Engineer: The target is a bacterial four helix bundle protein: MPFLFENLDVYNQSMQLADELTNVAETFPSGKYYLKDQLNRAALSVPNNIAEGNGRFTKNDKMHFFHIARGSAFECVSILELCKRKKLISDAKNQEYKNRIDNVCRMISGLIKSQTKR

The starting design is a 72-residue minibinder: MDEWEQFMAKPYQYFKQQKQEFIQKFEEYEQKYGKSDDEGDKEIFAQLFSQLLKQMRQKVRQHYLQLLKQYQ

Folding the sequences together gives this model.
């Protein structure tokens, strides 16, 4: 199983998710500016930090960025929960995004595991 | 489920706990600060929200890094 192929797949899935989440954030009313701003930041942080980790040379540098990417994915889950509670997204849409984020998190954990193997 | 998969479930459980605390704190801040029409208050509320997210992210990351040290 090619290591590089796995990195490309998680990046593409996270980028597609970030695109959808930032488009959703643009629909928020002006009074929800704080949710829009943080959802945009957190959603883009995931693919950006995966790409940064892929471009790094040392295991420790790769691990650093992959941990940031995973943490940003957790932030997306938390922000989306608030968006659902504010009725900015449906329960069904929140569950769909949560499932897709969970899948990205599992793929990031696989990248981290590959760096900790002996 | 192998040892690595069981190990990786622990940060997810910790994240769930931290998410609930984050939501509770957000609702408290929203009740106190989030309904003002004043632009200064809106900026303060946005900064508090940003800080809550940063705190949650940092706690979850630190918990995970400590677990990795124990795994190795």
């Amino acid at each position: 199983m090619p290591f590089l192929f796995e990195n490309l797949d998680v990046y593409n899935q996270s980028m597609q998710l970030a695109d959808e989440l930032t488009n959703v954030a643009e629909t928020f009313p002006s009074g929800k500016y704080y949710l829009k701003d943080q959802l945009n930041r957190a959603a883009l942080s995931v693919p950006n930090n995966i790409a940064e980790g892929n471009g790094r040379f040392t295991k420790n540098d790769k691990m650093h960025f992959f941990h940031i990417a995973r943490g940003s994915a957790f932030e997306c889950v938390s922000i989306l929960e608030l968006c659902k509670r504010k009725k900015l997204i449906s329960d069904a849409k929140n569950q769909e995004y949560k499932n897709r984020i969970d899948n990205v998190c599992r793929m990031i954990s696989g990248l981290i595991k590959s760096q900790t193997k002996r | 489920m192998d040892e690595w998969e069981q190990f990786m479930a622990k940060p997810y459980q910790y994240f769930k706990q931290q998410k609930q605390e984050f939501i509770q704190k957000f609702e408290e801040y929203e009740q106190k600060y989030g309904k003002s029409d004043d632009e200064g208050d809106k900026e303060i509320f946005a900064q508090l929200f940003s800080q809550l997210l940063k705190q949650m992210r940092q706690k979850v990351r630190q918990h995970y890094l400590q677990l990795l040290k124990q795994y190795q």

Analyst: Every structure and outcome here is computed, and none is measured.

Engineer: Does D2Q/F45Y reduce the binder's affinity for the target?

Analyst: Yes, predicted affinity falls sharply, so the starting design remains the reference, our best so far. The binder's Asp2 sits in a loop without a lasting target contact, while its Phe45, in helix 2, rests against target Tyr34. An added hydroxyl may suit that spot poorly, but the candidate cannot be placed reliably on the target, and neither edit can be singled out.

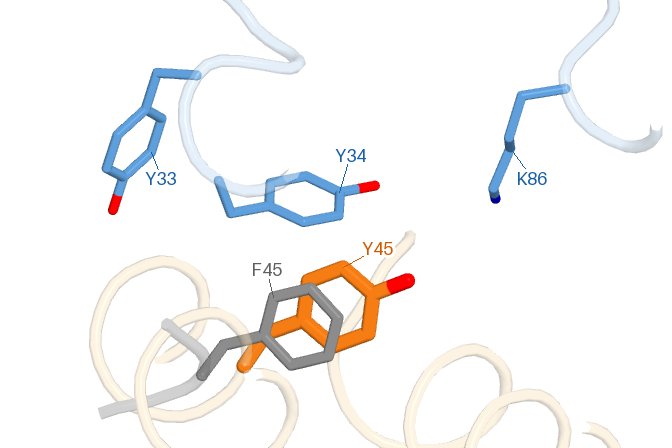
F45Y beside target Tyr33, Tyr34 and Lys86, with the old side chain gray, the new one orange and target residues blue. In every panel, a dashed line is a polar contact in that particular model; the text goes by what most predictions agree on, which may be fewer bonds.

Engineer: How does Y12N alter the way the binder recognises the target?

Analyst: Predicted recognition improves, and this candidate becomes the reference. In binder helix 1, Tyr12 only grazes target Phe74 and Asp102, and the smaller asparagine just brushes target Arg70. Elsewhere, binder Tyr71 gains packing against target Lys117. Removing a bulky, little-used ring may let the binder settle better.

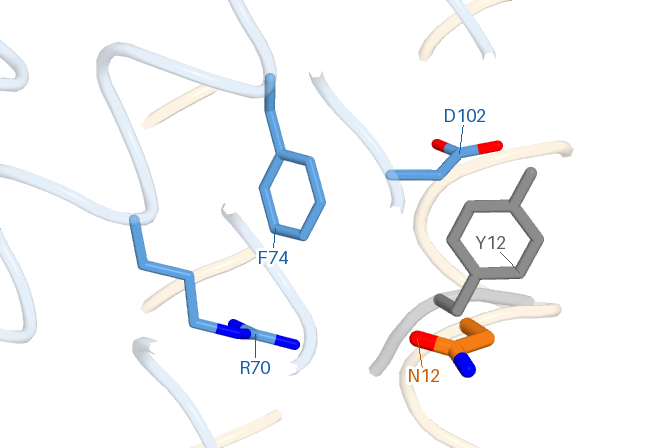
Y12N with target Arg70, Phe74 and Asp102.

Engineer: Does the K19V candidate retain less affinity than the reference?

Analyst: Yes, it is predicted to retain less. Lys19, in binder helix 1, lies against target Ser78, though close to the like charge of target Lys98. Valine removes that repulsion but hardly reaches Ser78, and binder Arg57 loses contact with target Gly71. A short, branched side chain may lack the reach this position needs.

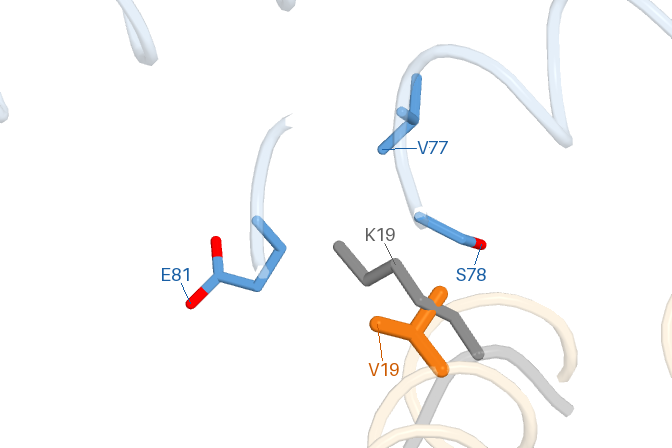
K19V with target Val77, Ser78 and Glu81.

Engineer: Does Y64R reduce affinity for the target?

Analyst: Yes, modelled affinity drops greatly. Tyr64, in binder helix 2, packs against target His67, Arg70 and Ile112. Arginine finds no stable partner, and the binder shifts on the target. The likely cost is exchanging a broad aromatic surface for a flexible positive side chain near the already positive Arg70.

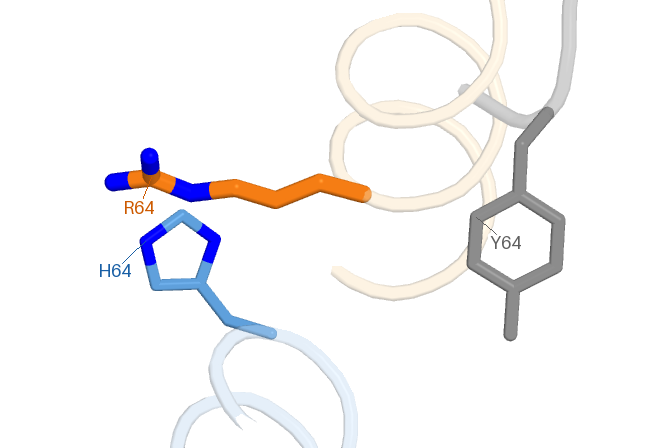
Y64R near target His64, with the old binder overlaid on the new pose.

Engineer: How does F15M alter recognition?

Analyst: Computed recognition becomes much worse. The ring of Phe15, in binder helix 1, touches both Phe74 and Val77 of the target, whereas methionine keeps only Phe74. Contacts with target Gly71 and Lys117 also disappear. Methionine is hydrophobic too, which suggests that this patch depends on shape as well as oiliness.

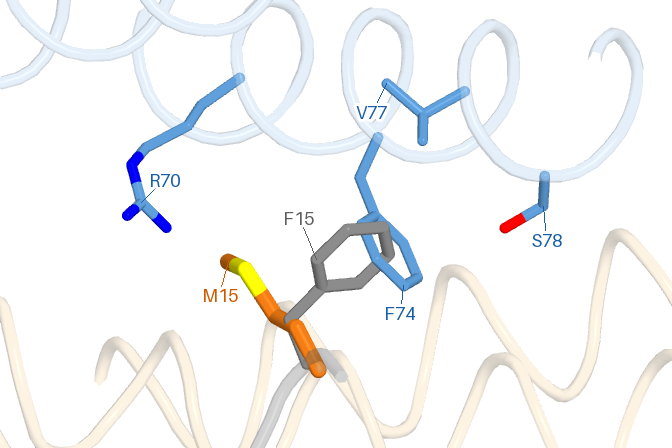
F15M with target Arg70, Phe74, Val77 and Ser78.

Engineer: Does the K19Y candidate retain less affinity than the reference?

Analyst: Yes, its expected affinity is lower. Tyrosine at binder position 19 keeps target Ser78 and adds Val77 and Glu81. However, the binder's Met8, Phe15 and Ile23 lose their respective contacts with target Ser109, Val77 and Arg85. The ring seems to gain its packing at the expense of the rest of helix 1, and lysine stays.

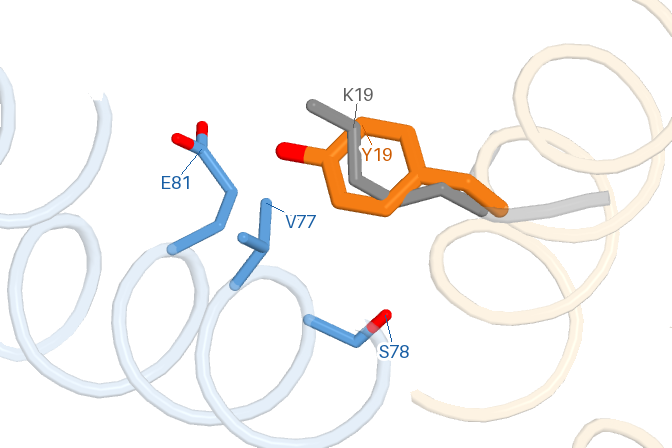
K19Y with target Val77, Ser78 and Glu81.

Engineer: Does A46P reduce the binder's affinity?

Analyst: No, predicted affinity is about steady, and the reference keeps alanine. Ala46, in binder helix 2, skims target Tyr33, while proline packs against Tyr33 and Tyr34. Other contacts are traded: binder Glu5 gains a salt bridge to target Lys113, but binder Trp4 leaves Ser109 and Lys113, and binder Lys42 loses its backbone hydrogen bond to Tyr33. The gains and losses may cancel.

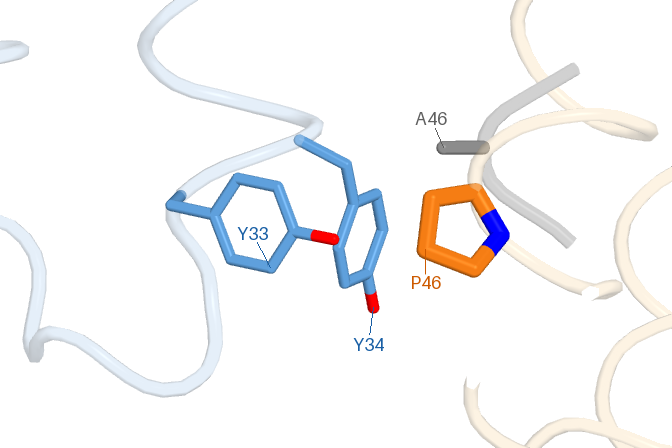
A46P with target Tyr33 and Tyr34.

Engineer: How does F45L/L53Y change the way the binder recognises the target?

Analyst: Modelled recognition worsens greatly. Both edits lie in binder helix 2. Leu45 gives up most of phenylalanine's contact with target Tyr34. Tyr53 keeps leucine's packing against target Gln38, Glu75 and Ile79 and adds a hydrogen bond to Glu75, but binder Phe26 separates from target Lys86. The missing ring at 45, the added bulk at 53, or both could be responsible.

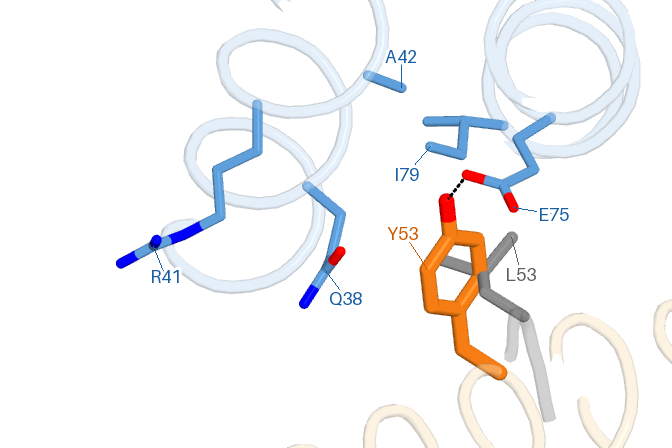
L53Y with target Gln38, Arg41, Glu75 and Ile79.

Engineer: Does the Y71Q candidate hold less affinity than the reference?

Analyst: Yes, it is computed to hold less. Tyr71, at the end of binder helix 2, both packs against target Lys117 and hydrogen-bonds to it. Glutamine maintains neither contact. Although it can form hydrogen bonds, it probably lacks the reach and flat surface that tyrosine offers the long lysine side chain.

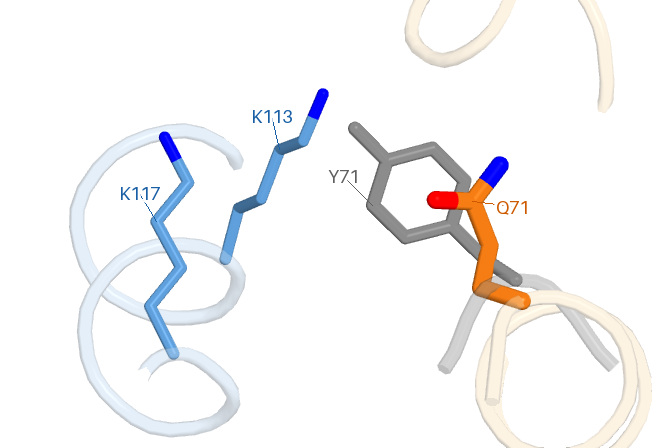
Y71Q with target Lys113 and Lys117.

Engineer: Does K42Q reduce affinity for the target?

Analyst: Yes, affinity is expected to decrease. Lys42, in binder helix 2, makes a backbone hydrogen bond with target Tyr33, which glutamine merely brushes. Binder Ser50 gains a hydrogen bond to target Gln38, but apparently this cannot offset that loss and the reduced packing at target Ser109 and Lys117.

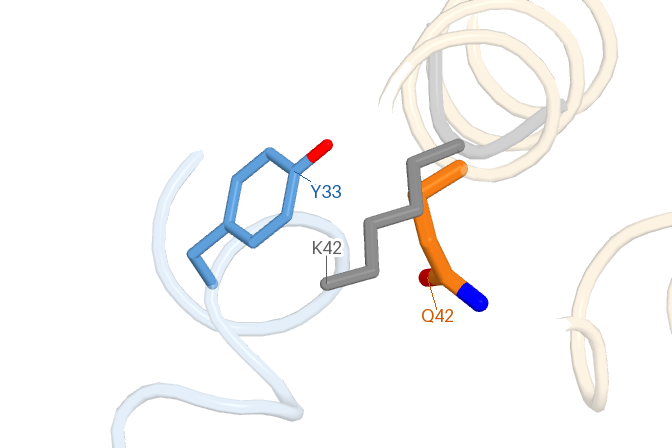
K42Q with target Tyr33.

Engineer: How does F15W alter recognition?

Analyst: Recognition is predicted to worsen. Tryptophan at binder position 15 touches target Phe74 and Val77, as phenylalanine does, and binder Asn12 gains a hydrogen bond to target Arg70. Yet the binder's Met8 and Arg57 lose their packing on target Ser109 and Gly71. The larger ring may disturb the wider fit, so phenylalanine looks better matched than either tryptophan or methionine.

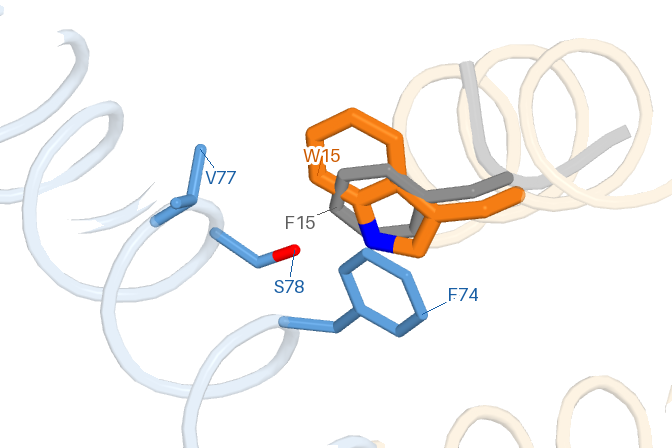
F15W with target Phe74, Val77 and Ser78.

Engineer: Does the M56L/R57K candidate retain less affinity than the reference?

Analyst: Yes, far less in the prediction. In binder helix 2, Met56 lies across target Glu75 and Ser78, whereas leucine meets Phe74 instead. Binder Lys57 preserves arginine's salt bridge to Glu75 but sits near the positive Arg41 of the target. The binder's Trp4 and Phe15 also lose packing. Leucine's branching may alter the fit, though this pair does not separate the two effects.

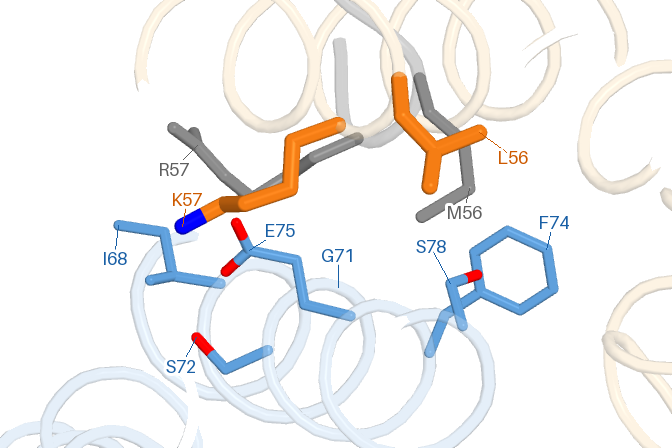
M56L/R57K with target Gly71, Phe74, Glu75 and Ser78.

Engineer: Does L53Q/Y71A reduce the binder's affinity?

Analyst: Yes, computed affinity decreases steeply. In the reference, binder Leu53 nestles among target Gln38, Glu75 and Ile79, and binder Tyr71 engages target Lys117. The edits make the first polar and strip the ring from the second. Both could hurt, but no dependable bound arrangement emerges, so the new contacts are unknown.

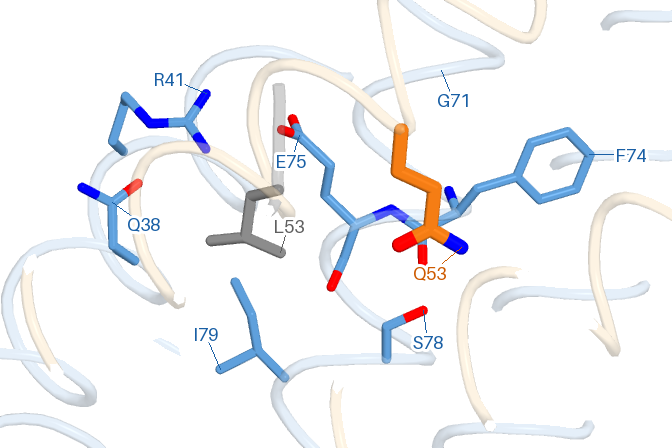
L53Q overlaid on the earlier design's pose, with target Gln38, Glu75 and Ile79.

Engineer: How does Q72N alter recognition of the target?

Analyst: Predicted recognition is essentially unchanged, and glutamine stays. The binder's terminal Gln72 rests on target Thr116 and hydrogen-bonds to its backbone. The shorter asparagine only skims target Thr116, Lys117 and Arg118, and binder Tyr71 loses its packing on Lys117. A terminal residue meeting a loop may be too mobile to contribute much.

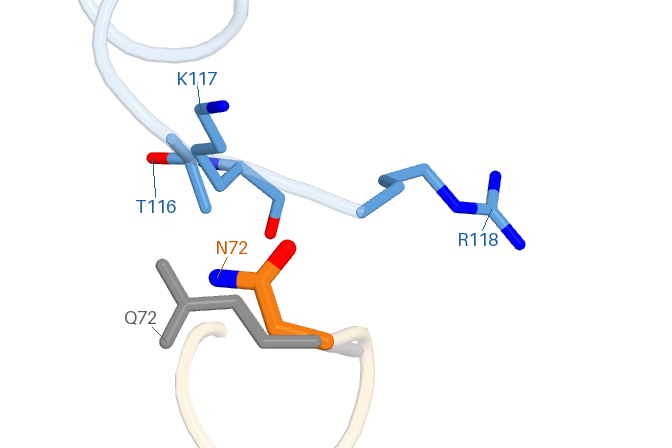
Q72N with target Thr116, Lys117 and Arg118.

Engineer: Does the E30K/L68M candidate retain less affinity than the reference?

Analyst: Yes, it is modelled to retain much less. Glu30, in binder helix 1, forms a salt bridge with target Lys86, which lysine cannot make. At binder position 68, methionine turns leucine's glancing contacts with target Met63 and His67 into closer packing. Reversing the charge opposite Lys86 is the more obvious chemical liability, but neither edit appears alone.

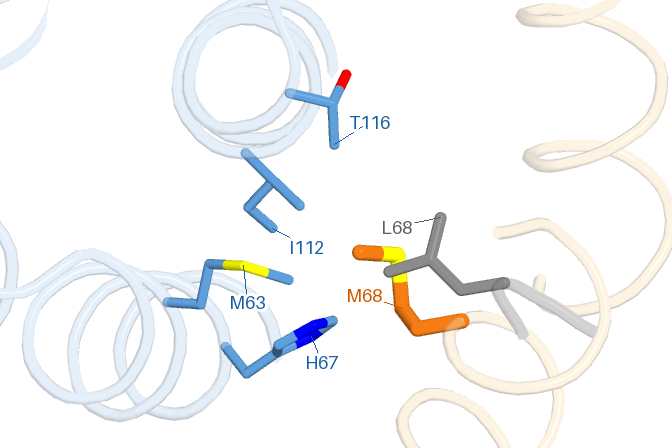
L68M with target Met63, His67, Ile112 and Thr116.

Engineer: Does M56Y reduce affinity for the target?

Analyst: Yes, the predicted decrease is large. Tyrosine at binder position 56 keeps methionine's contacts with target Glu75 and Ser78 and adds a hydrogen bond to Ser78. Despite some gains elsewhere, the binder's Phe15, Lys42 and Arg57 lose their respective interactions with target Val77, Tyr33 and Gly71. A rigid ring may fit less easily here than flexible methionine.

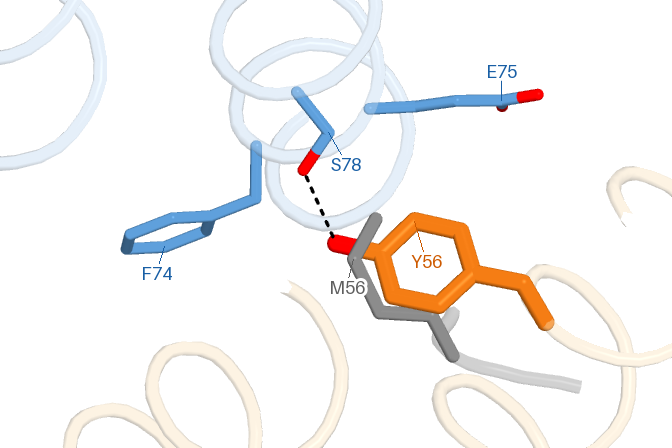
M56Y with target Phe74, Glu75 and Ser78.

Engineer: How does P11N/R57K alter the way the binder recognises the target?

Analyst: Computed recognition improves, and both edits join Y12N in the reference. Pro11, in binder helix 1, scarcely meets target Arg70, whereas Asn11 hydrogen-bonds to it, as binder Asn12 now does. Binder Lys57 keeps the packing on target Gly71 and the salt bridge to Glu75, although target Arg41 is close. Binder Asp2 gains a salt bridge to target Lys113, while binder Tyr64 loses Arg70 and Ile112. An amide suits arginine's hydrogen-bond donors, and removing proline may relax the helix, but the benefit can only be assigned to the pair.

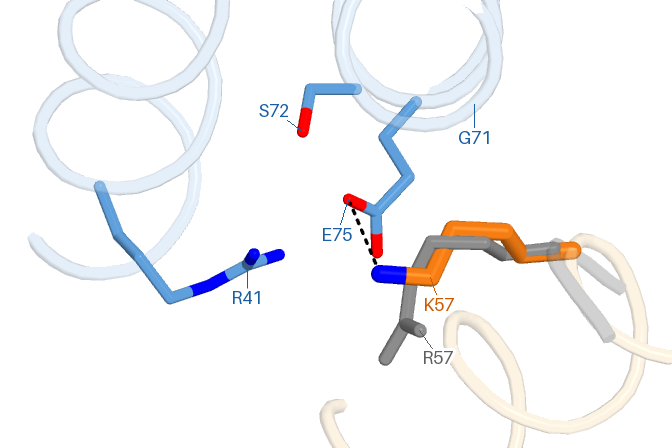
R57K with target Arg41, Gly71, Ser72 and Glu75.

Engineer: Does the Y64F candidate retain less affinity than the reference?

Analyst: No, it is predicted to hold more, and it becomes the reference. Binder Tyr64 by now packs only against target His67, while phenylalanine also recovers Arg70 and Ile112. The binder's Glu3 and Tyr71 gain a salt bridge and a backbone hydrogen bond, respectively, with target Arg118, though its Asp2 and Asn12 lose their new bonds. Dropping the hydroxyl may let the ring sit more comfortably beside nonpolar Ile112.

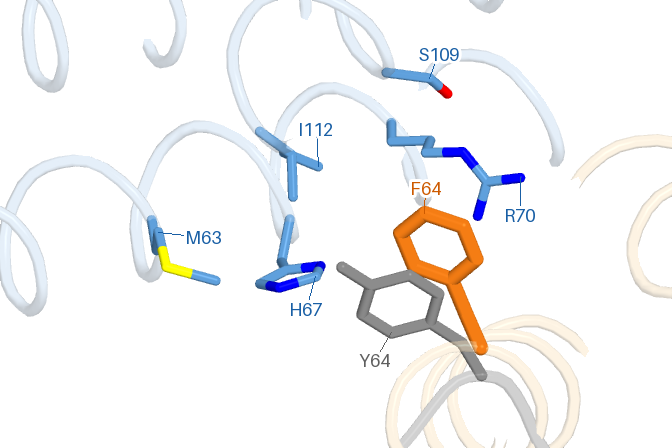
Y64F with target Met63, His67, Arg70, Ser109 and Ile112.

Engineer: Which design is best overall?

Analyst: The one carrying P11N/Y12N/R57K/Y64F. It is predicted to be far better than the start, with a confidently modelled interface. Its sequence is: MDEWEQFMAKNNQYFKQQKQEFIQKFEEYEQKYGKSDDEGDKEIFAQLFSQLLKQMKQKVRQHFLQLLKQYQ

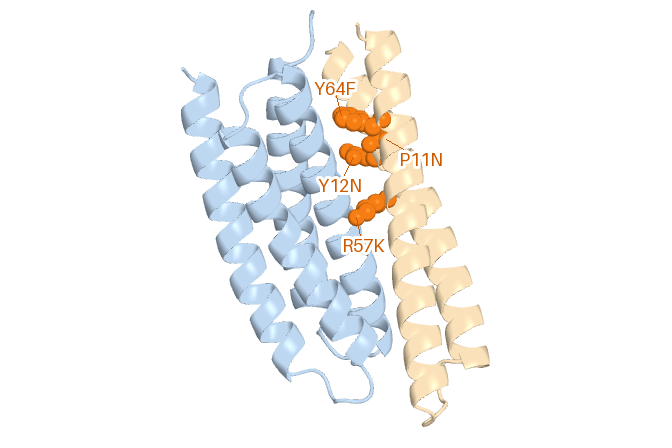
The whole final complex, with the target pale blue, the binder pale orange and side chains that differ from the start as orange spheres.

Engineer: What does this target want from a binder?

Analyst: The predictions favor two helices with closely fitted hydrophobic side chains. On the binder, that means phenylalanine at 15 against target Phe74 and Val77, phenylalanine at 64 against target His67, Arg70 and Ile112, and flexible methionine at 56 beside target Glu75. The binder's Phe45 and Leu53 also look worth keeping, though the evidence comes from paired edits. Its Phe22, Phe26 and Phe49 gather around target Leu82, but no candidate varies them.

Around that core, they favor binder Lys19 by target Ser78, Lys42 by target Tyr33, Tyr71 at the target's tail, and a small asparagine at 12. With less certainty, they support an amide at 11 for target Arg70, a negative charge at 30 for target Lys86, and a positive charge at 57 for target Glu75.

They disfavor arginine at 64, larger rings at 15, 19 or 56, and replacements that give up contact at 15, 19, 42 or 71. An extra local contact or hydrogen bond often comes with losses elsewhere, so the predictions favor edits that preserve the fit along both helices.